A phenylalanine near the start of the target chain is the most distinctive residue of this site, with side chains from several parts of the binder gathered around its ring. The target is an HNH endonuclease from Chloroflexota, possibly a single domain of it, and the binder is a 93-residue minibinder. Every gain, loss or lack of change described here is a computed estimate, as is every structure, and none has been measured.

Target sequence: MKFKLIRPTLETPFHIDWAWFDRNHLNAESFVRGQLCYSCHQRFEKGLAVEEVDHIDPETGEVIRMDSLRESILAHCQMQPDYLAPDVPVMQAILRVFLANNNQPLTAVGLSQRLRRSDAETLLRLLTASGVQNGVVPVKL

Starting binder: SNEYMIMGVLFKSEEDLRSFYEFVQEVNEEYFSQGMSADQVIEIFYQLLSFNEGISEEDIEKLVEIFKKYVEVGGGEPAFESFEEFVEYMRSQ

A model of the two together, with the target as the first chain:
């Protein structure tokens, strides 16, 4: 087998690798809770259970099973006007983009289009130059 | 060439092992020159290694252990002067 250094490019899709949290002895649920808006955070503090629930796709009506934290983000938090505001730290905003799109892979170009605050080259540099942050890694080729 | 067993990983040829040594050197030089910590560079090594097809998850973990030894010896600098030095050291581990 030959080993080759392959560097991410603007065409490389990224996603959250949930196994990264396990490898680093971090609690992924705590990271997701940190991305709730204030009102949803209060609901979980007041006893809303973290459990598997149905999420209804608003465009197709399809039912998708997911945990109640992620469902709250898809159904409510991402709709808040300040969810991706410029004062959100950029790596946290990237995490929120992936949570809002159910972790579908995005290139730095796709992230730039959604964040509207940094160009794609800048985002690619941030994703690659500072080590792995918030479990955001290139999708395996 | 003959097969090499290095820290539980079978390299089917010297060519394969030299390829791995070059990969180790490239990752070490590129990411430590950016001022990253050893833990950061090791995680990057894991991610970049996973881009190489045909490597089992078990072998990835063992190859990462070889890189950890390399970093331990070199402290962020090149750990060995030659491929032969690298092989001799890792076989003793």
């Amino acid at each position: 087998m030959k080993f080759k250094l392959i560097r991410p490019t603007l065409e490389t899709p990224f996603h959250i690798d949930w196994a990264w949290f396990d490898r680093n002895h971090l609690n992924a649920e705590s990271f997701v809770r940190g991305q709730l808006c204030y009102s949803c955070h209060q609901r979980f503090e007041k006893g809303l259970a973290v459990e598997e629930v149905d999420h209804i796709d608003p465009e197709t009506g399809e039912v998708i099973r997911m945990d109640s934290l992620r469902e709250s983000i898809l159904a409510h938090c991402q709709m808040q006007p300040d969810y991706l505001a410029p004062d959100v730290p950029v790596m946290q905003a990237i995490l929120r983009v992936f949570l809002a799109n159910n972790n579908q892979p995005l290139t730095a170009v796709g992230l730039s289009q959604r964040l509207r605050r940094s160009d794609a080259e800048t985002l690619l540099r941030l994703l690659t130059a500072s080590g792995v942050q918030n479990g955001v890694v290139p999708v395996k080729l | 060439s003959n097969e090499y067993m290095i820290m539980g990983v079978l390299f089917k040829s010297e060519e394969d092992l030299r390829s791995f040594y070059e990969f180790v050197q490239e990752v070490n030089e590129e990411y430590f020159s950016q001022g990253m910590s050893a833990d950061q560079v090791i995680e990057i090594f894991y991610q970049l290694l996973s881009f190489n097809e045909g490597i089992s998850e078990e072998d990835i973990e063992k190859l990462v252990e070889i890189f950890k030894k390399y970093v331990e010896v070199g402290g962020g600098e090149p750990a060995f002067e030659s491929f032969e030095e690298f092989v001799e050291y890792m076989r003793s581990q």

That ring is target Phe3, part of a loop running from Met1 to Arg7. The site also includes helical Trp20 and Arg23, a loop from Ala129 to Val132, and the chain's end from Val137 onward. Each variant makes one substitution in the template, meaning the best design so far, which is initially the starting binder.

Binder Met36 lies in a loop against target Ser130 and Gly131. What does M36L do?

Prediction: Little changes, and the template stays. Leucine keeps Ser130 but lets go of Gly131, while binder Glu57 forms a salt bridge with target Lys140. A nonpolar side chain of similar size seems an adequate replacement.

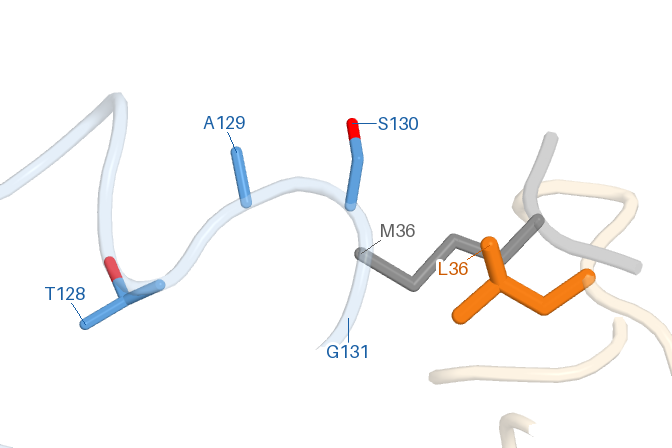
M36L beside target Thr128 to Gly131, with the old side chain gray, the new one orange and target residues blue. In every panel, a dashed line is a polar contact in that particular model; the discussion ignores those that don't recur across predictions.

Leu48, in the binder's second helix, rests on target Leu5. How does L48Q fare?

Prediction: The substitution is expected to help, and it enters the template. Glutamine still touches Leu5, adds Ile6 and hydrogen-bonds to the Ile6 backbone. Extended loops often leave backbone groups without partners, and satisfying one probably outweighs the contacts lost elsewhere with target Met1 and Leu141.

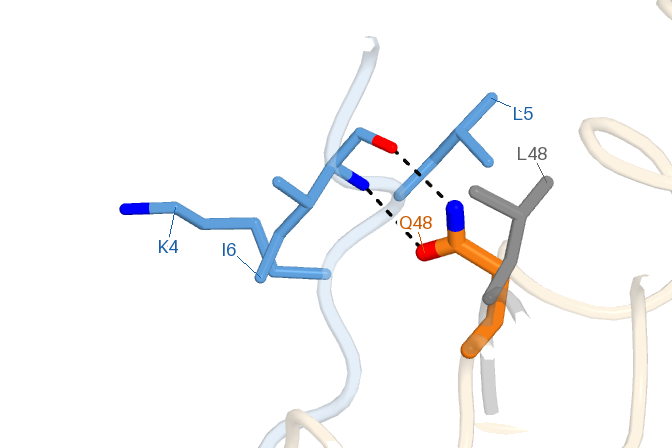
L48Q with target Lys4, Leu5 and Ile6.

Phe20, in the binder's first helix, is among the residues surrounding target Phe3. What follows from F20L?

Prediction: The effect is neutral, so Phe20 remains. Leucine also lies against Phe3, and binder Glu26 picks up target Leu5. Nonpolar contact appears sufficient here, without a second ring.

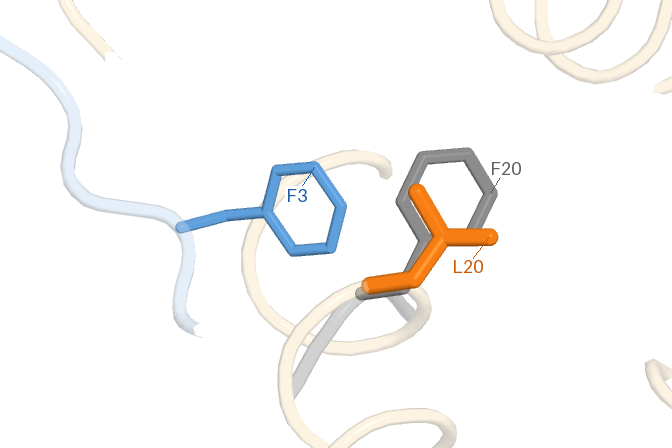
F20L with target Phe3.

Glu43, in the binder's second helix, leans on target Trp20 and Val132 and forms a salt bridge with Arg23. What is the effect of E43W?

Prediction: This is a far poorer predicted binder and is dropped. The complex cannot be placed with confidence, so no new contacts can be described. Losing the charge and adding a bulky ring could each contribute.

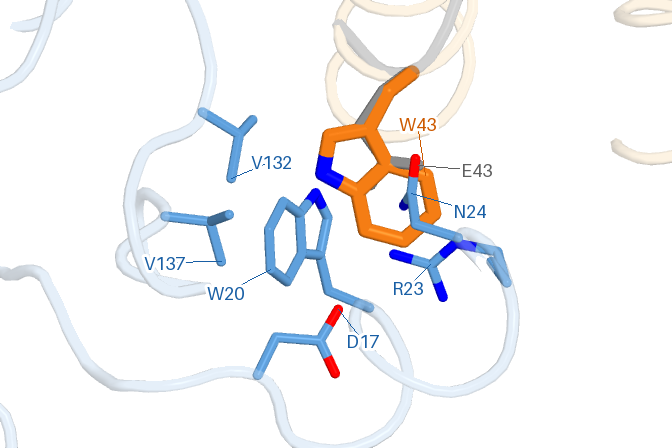
E43W overlaid on the template's pose, near target Asp17, Trp20, Arg23 and Val132.

Gly54, in a binder loop, has no lasting contact with the target. Does G54A matter?

Prediction: It makes no clear difference and is not kept. Alanine also stays clear of the target. Nearby, binder Ile55 gains target Met1 while binder Asn52 loses its hydrogen bond to the Lys4 backbone, changes that may offset each other.

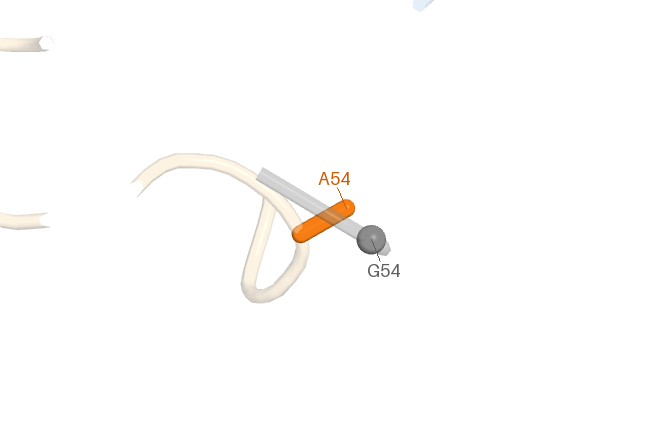
G54A, with no target residue near enough to draw.

Return to binder Glu43, with its salt bridge to target Arg23 and its contacts with Trp20 and Val132. How does E43M compare with the template?

Prediction: The predicted effect is strongly negative, and Glu43 stays. Methionine finds no stable partner, the binder shifts, and its Met36 and Gln40 lose their hold on the target's Ser130 loop. Since a slender neutral side chain suffers as a bulky one does, the missing charge is the likeliest common cause.

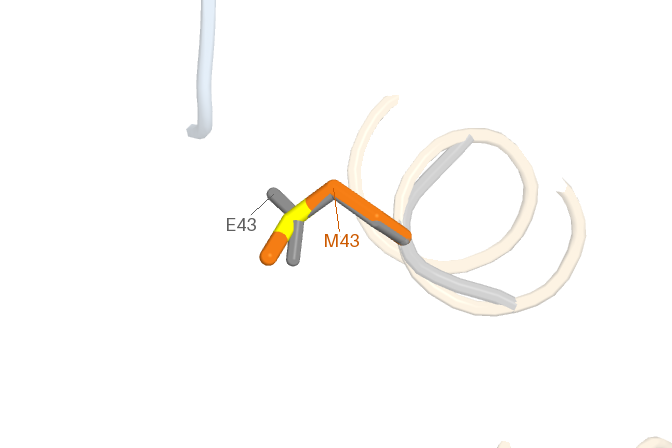
E43M with the old binder overlaid on the new pose, and no target residue near enough to draw.

Glu53, in a binder loop, only grazes target Leu141. What happens with E53A?

Prediction: The variant is level with the template, which stands. Alanine has no persistent target contact. Binder Glu26 gains Leu5 and a salt bridge to Arg7, while Asn52 loses its bond to Lys4. The glutamate at 53 apparently contributes little.

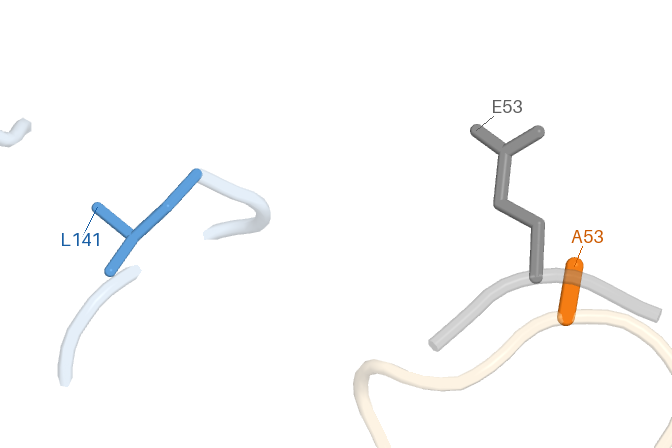
E53A with target Leu141.

Binder Met36 still lies along target Ser130 and Gly131. What comes of M36F?

Prediction: It is expected to hurt greatly and is discarded. No reliable arrangement of the complex emerges. Glycine has no side chain, so the binder comes close to the target backbone here, and a rigid ring may not fit where methionine or leucine does.

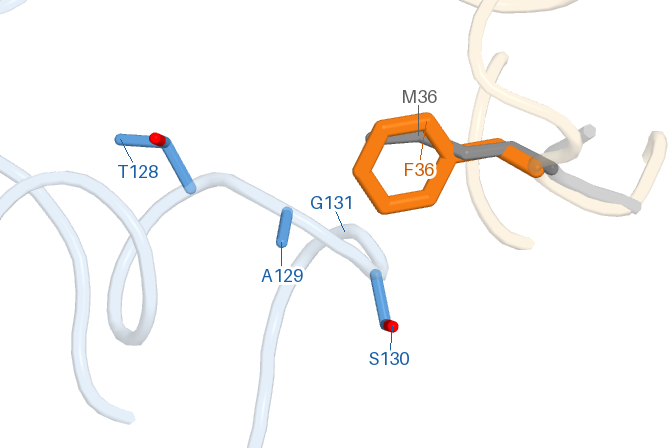
M36F overlaid on the template's pose, beside target Thr128 to Gly131.

Phe23, in the binder's first helix, spans target Phe3, Lys4 and Leu5. How does F23L do?

Prediction: Neither gain nor loss is evident, and Phe23 is retained. Leucine gives up Lys4 but keeps Phe3 and Leu5. Elsewhere, binder Ser19 gains Lys2 and Asn52 loses its bond to Lys4. Covering the two hydrophobic target residues seems to be this position's main job.

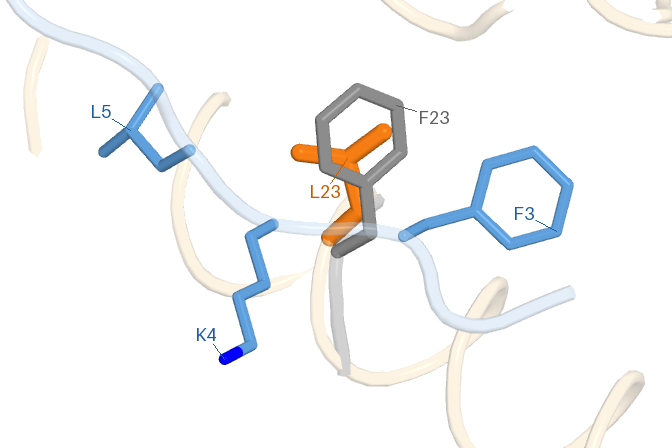
F23L with target Phe3, Lys4 and Leu5.

Ile55, in a binder loop, touches target Phe3. What does I55F bring?

Prediction: The result is about even, leaving the template as it is. The ring reaches Met1 as well as Phe3, and binder Phe51 gains Val139, but binder Leu63 loses Phe3. The larger side chain may simply redistribute the packing.

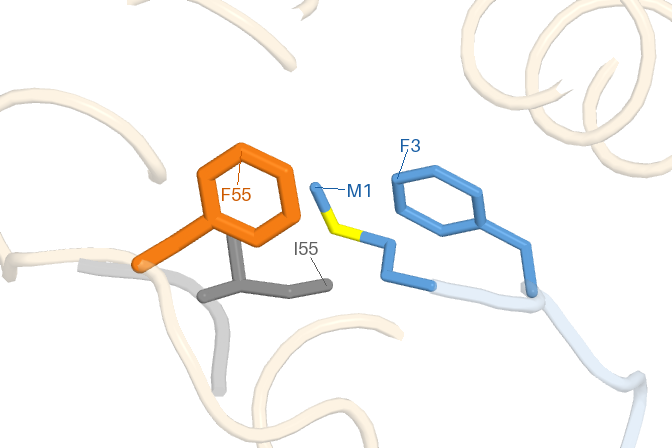
I55F with target Met1 and Phe3.

Phe51, in the binder's second helix, meets target Ile6, Pro138 and Lys140. What is the outcome of F51M?

Prediction: The variant is a better predicted binder and becomes the template, with Gln48 carried along. Methionine keeps Ile6 and Pro138 and releases Lys140, which pairs with binder Glu57. An aliphatic side chain may settle between the target's two ends more easily than a flat ring.

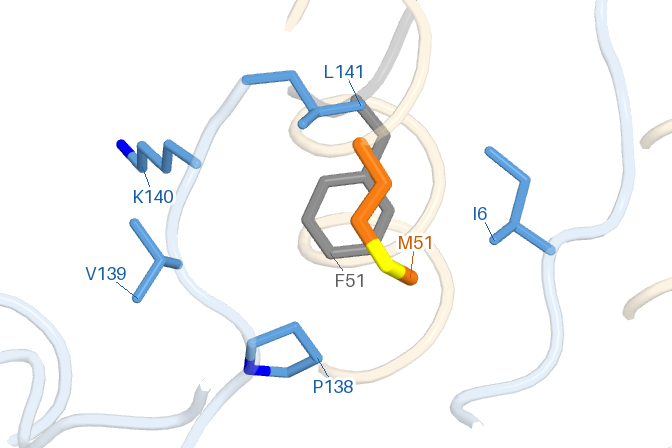
F51M with target Ile6 and Pro138 to Leu141.

Asn52, in a binder loop, hydrogen-bonds to the backbone of target Lys4. What about N52Q?

Prediction: The effect is negligible, so Asn52 stays. Glutamine preserves the bond and adds contact with Phe3. Either amide seems able to serve, and the extra contact brings no evident benefit.

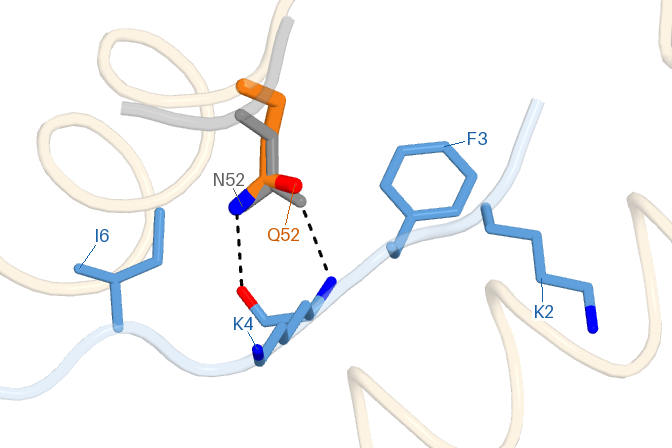
N52Q with target Lys2, Phe3, Lys4 and Ile6.

Binder Met51 now sits against target Ile6 and Pro138. Where does M51L lead?

Prediction: The predicted effect is positive, and Leu51 joins the template. Leucine holds both partners and adds Val139 and Lys140. Its compact, branched shape probably suits this hydrophobic patch. The gain comes despite binder Ile44 losing Gly131, and both Ser50 and Glu57 losing Lys140, which suggests that the Glu57 salt bridge is dispensable.

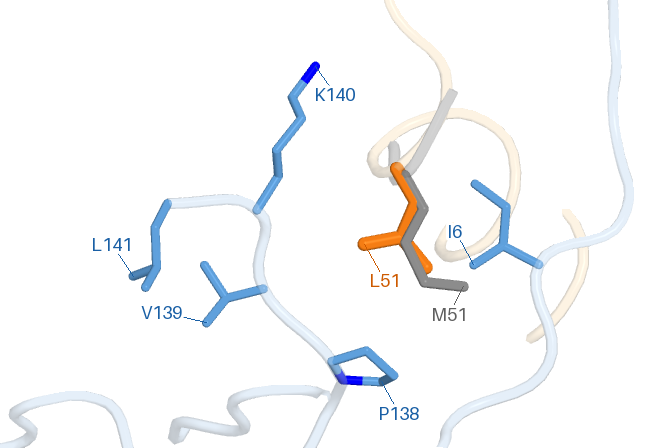
M51L with target Ile6 and Pro138 to Leu141.

In this template, binder Gly54 just brushes target Met1. What does G54A do in the new setting?

Prediction: This time it is expected to hurt, and glycine stays. Alanine makes no lasting target contact. Binder Asn52 switches its backbone hydrogen bond from Lys4 to Lys2, Phe11 loses Met1, and Glu53 gains Lys140. A less flexible loop may be responsible, though the contacts do not settle why the same substitution was harmless earlier.

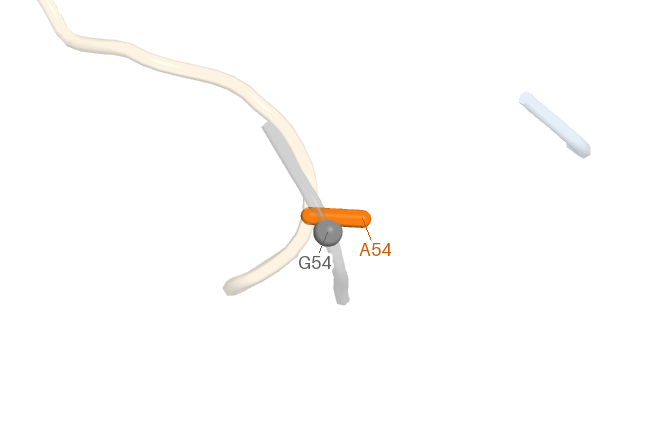
G54A in the Leu51 template, with no target residue near enough to draw.

Binder Gln48 touches target Leu5 and Ile6 and hydrogen-bonds to the Ile6 backbone. How does Q48I perform?

Prediction: A much poorer predicted binder results, so Gln48 remains. Isoleucine keeps only Leu5, and its side chain cannot hydrogen-bond. Binder Glu30 and Tyr31 lose Leu5 and Phe11 loses Met1, while new contacts with Gly131 and Lys140 do not compensate. The glutamine's bond probably helps seat the whole target loop.

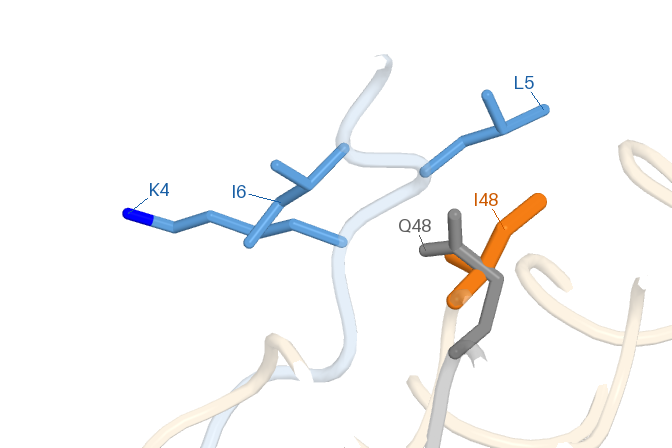
Q48I with target Lys4, Leu5 and Ile6.

Consider binder Met36 again, against target Ser130 and Gly131. What does M36Y yield?

Prediction: The predicted effect is large and negative, and the variant is set aside. Tyrosine keeps both contacts and even hydrogen-bonds to the Ser130 backbone, while binder Tyr31 loses Leu5. These contacts hardly explain the drop, but together with the phenylalanine result it suggests that aromatic bulk is unwelcome here.

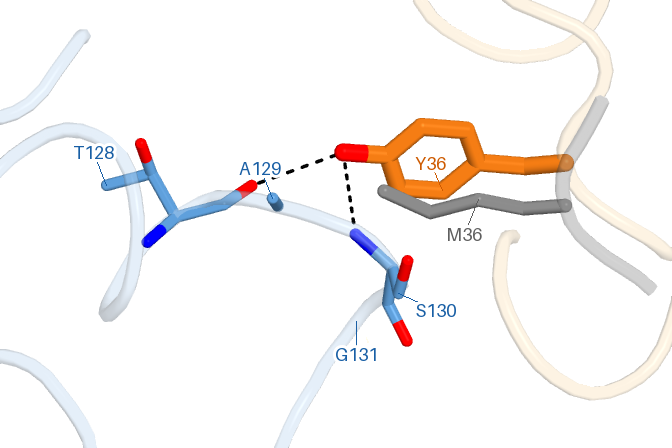
M36Y beside target Thr128 to Gly131.

Glu30, in the binder's first helix, touches target Leu5 and forms a salt bridge with Arg7. What is the result of E30M?

Prediction: The substitution is expected to hurt and is not adopted. Methionine lies against both Leu5 and Arg7 but has no charge to offer. Packing alone apparently cannot replace the salt bridge.

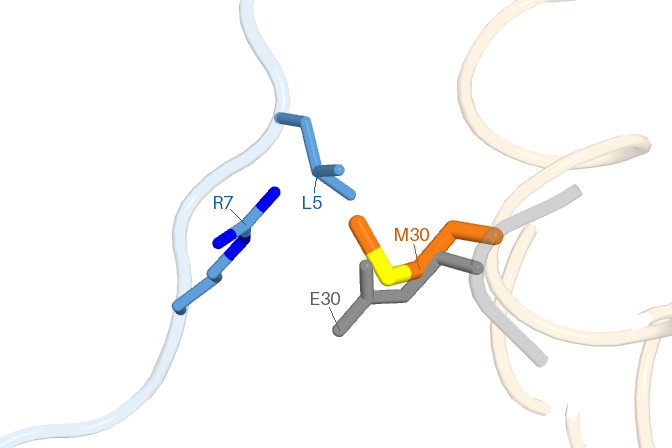
E30M with target Leu5 and Arg7.

Binder Gln48 still contacts target Leu5 and bonds to the Ile6 backbone. How does Q48D compare?

Prediction: It is expected to hurt severely, and the template is unchanged. Aspartate touches only Leu5. As with isoleucine, binder Phe11 loses Met1, and Glu30 and Tyr31 lose Leu5, though Ser50 and Ile55 gain contacts. Polarity alone seems insufficient: aspartate is shorter than glutamine, has no side-chain hydrogen to donate, and puts a charge beside a hydrophobic residue.

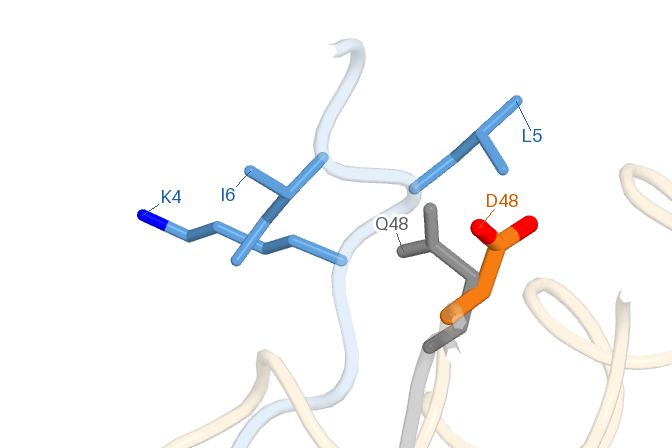
Q48D with target Lys4, Leu5 and Ile6.

Binder Phe23 continues to cover target Phe3, Lys4 and Leu5. What follows from F23D?

Prediction: This variant is a poorer predicted binder, so Phe23 stays. Aspartate retains only Leu5, and binder Phe11 and Asp16 lose Met1, despite added contacts around Leu5 and Ile6. Given that leucine is tolerated, the likely problem is a short, charged side chain leaving Phe3 less well covered.

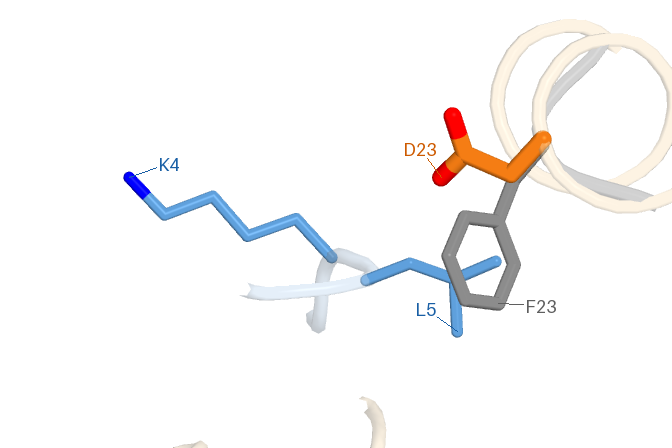
F23D with target Lys4 and Leu5, the old binder overlaid on the new pose.

The best design overall carries L48Q and F51L, the latter reached by way of methionine. It is a far better predicted binder than the starting design, and its interface is modelled with confidence.

Final binder: SNEYMIMGVLFKSEEDLRSFYEFVQEVNEEYFSQGMSADQVIEIFYQQLSLNEGISEEDIEKLVEIFKKYVEVGGGEPAFESFEEFVEYMRSQ

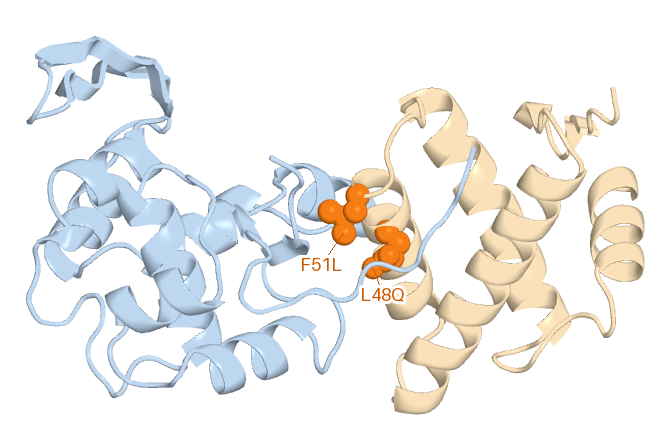
The whole final complex, with the target pale blue, the binder pale orange and the side chains that differ from the start as orange spheres.

For this target, the predictions favor hydrophobic cover for Phe3 and Leu5, combined with hydrogen bonds to the backbone of their loop. Binder positions 11, 20, 23, 49, 55 and 63 surround Phe3. Phenylalanine or leucine serves at 20 and 23, and isoleucine or phenylalanine at 55. Glutamine is preferred at 48, where it reaches the Ile6 backbone, and either amide at 52 can bond to Lys4. Position 51 does best with leucine, lying between target Ile6 and Pro138 to Lys140.

The predictions also favor glutamate at binder positions 43 and 30, facing target Arg23 and Arg7, with 43 the more sensitive. Position 36 suits methionine or leucine against the Ser130 loop, and glycine is the safer choice at 54. The changes to avoid are aromatic rings at 36, hydrophobic replacements for either of those glutamates, isoleucine or aspartate at 48, and aspartate at 23.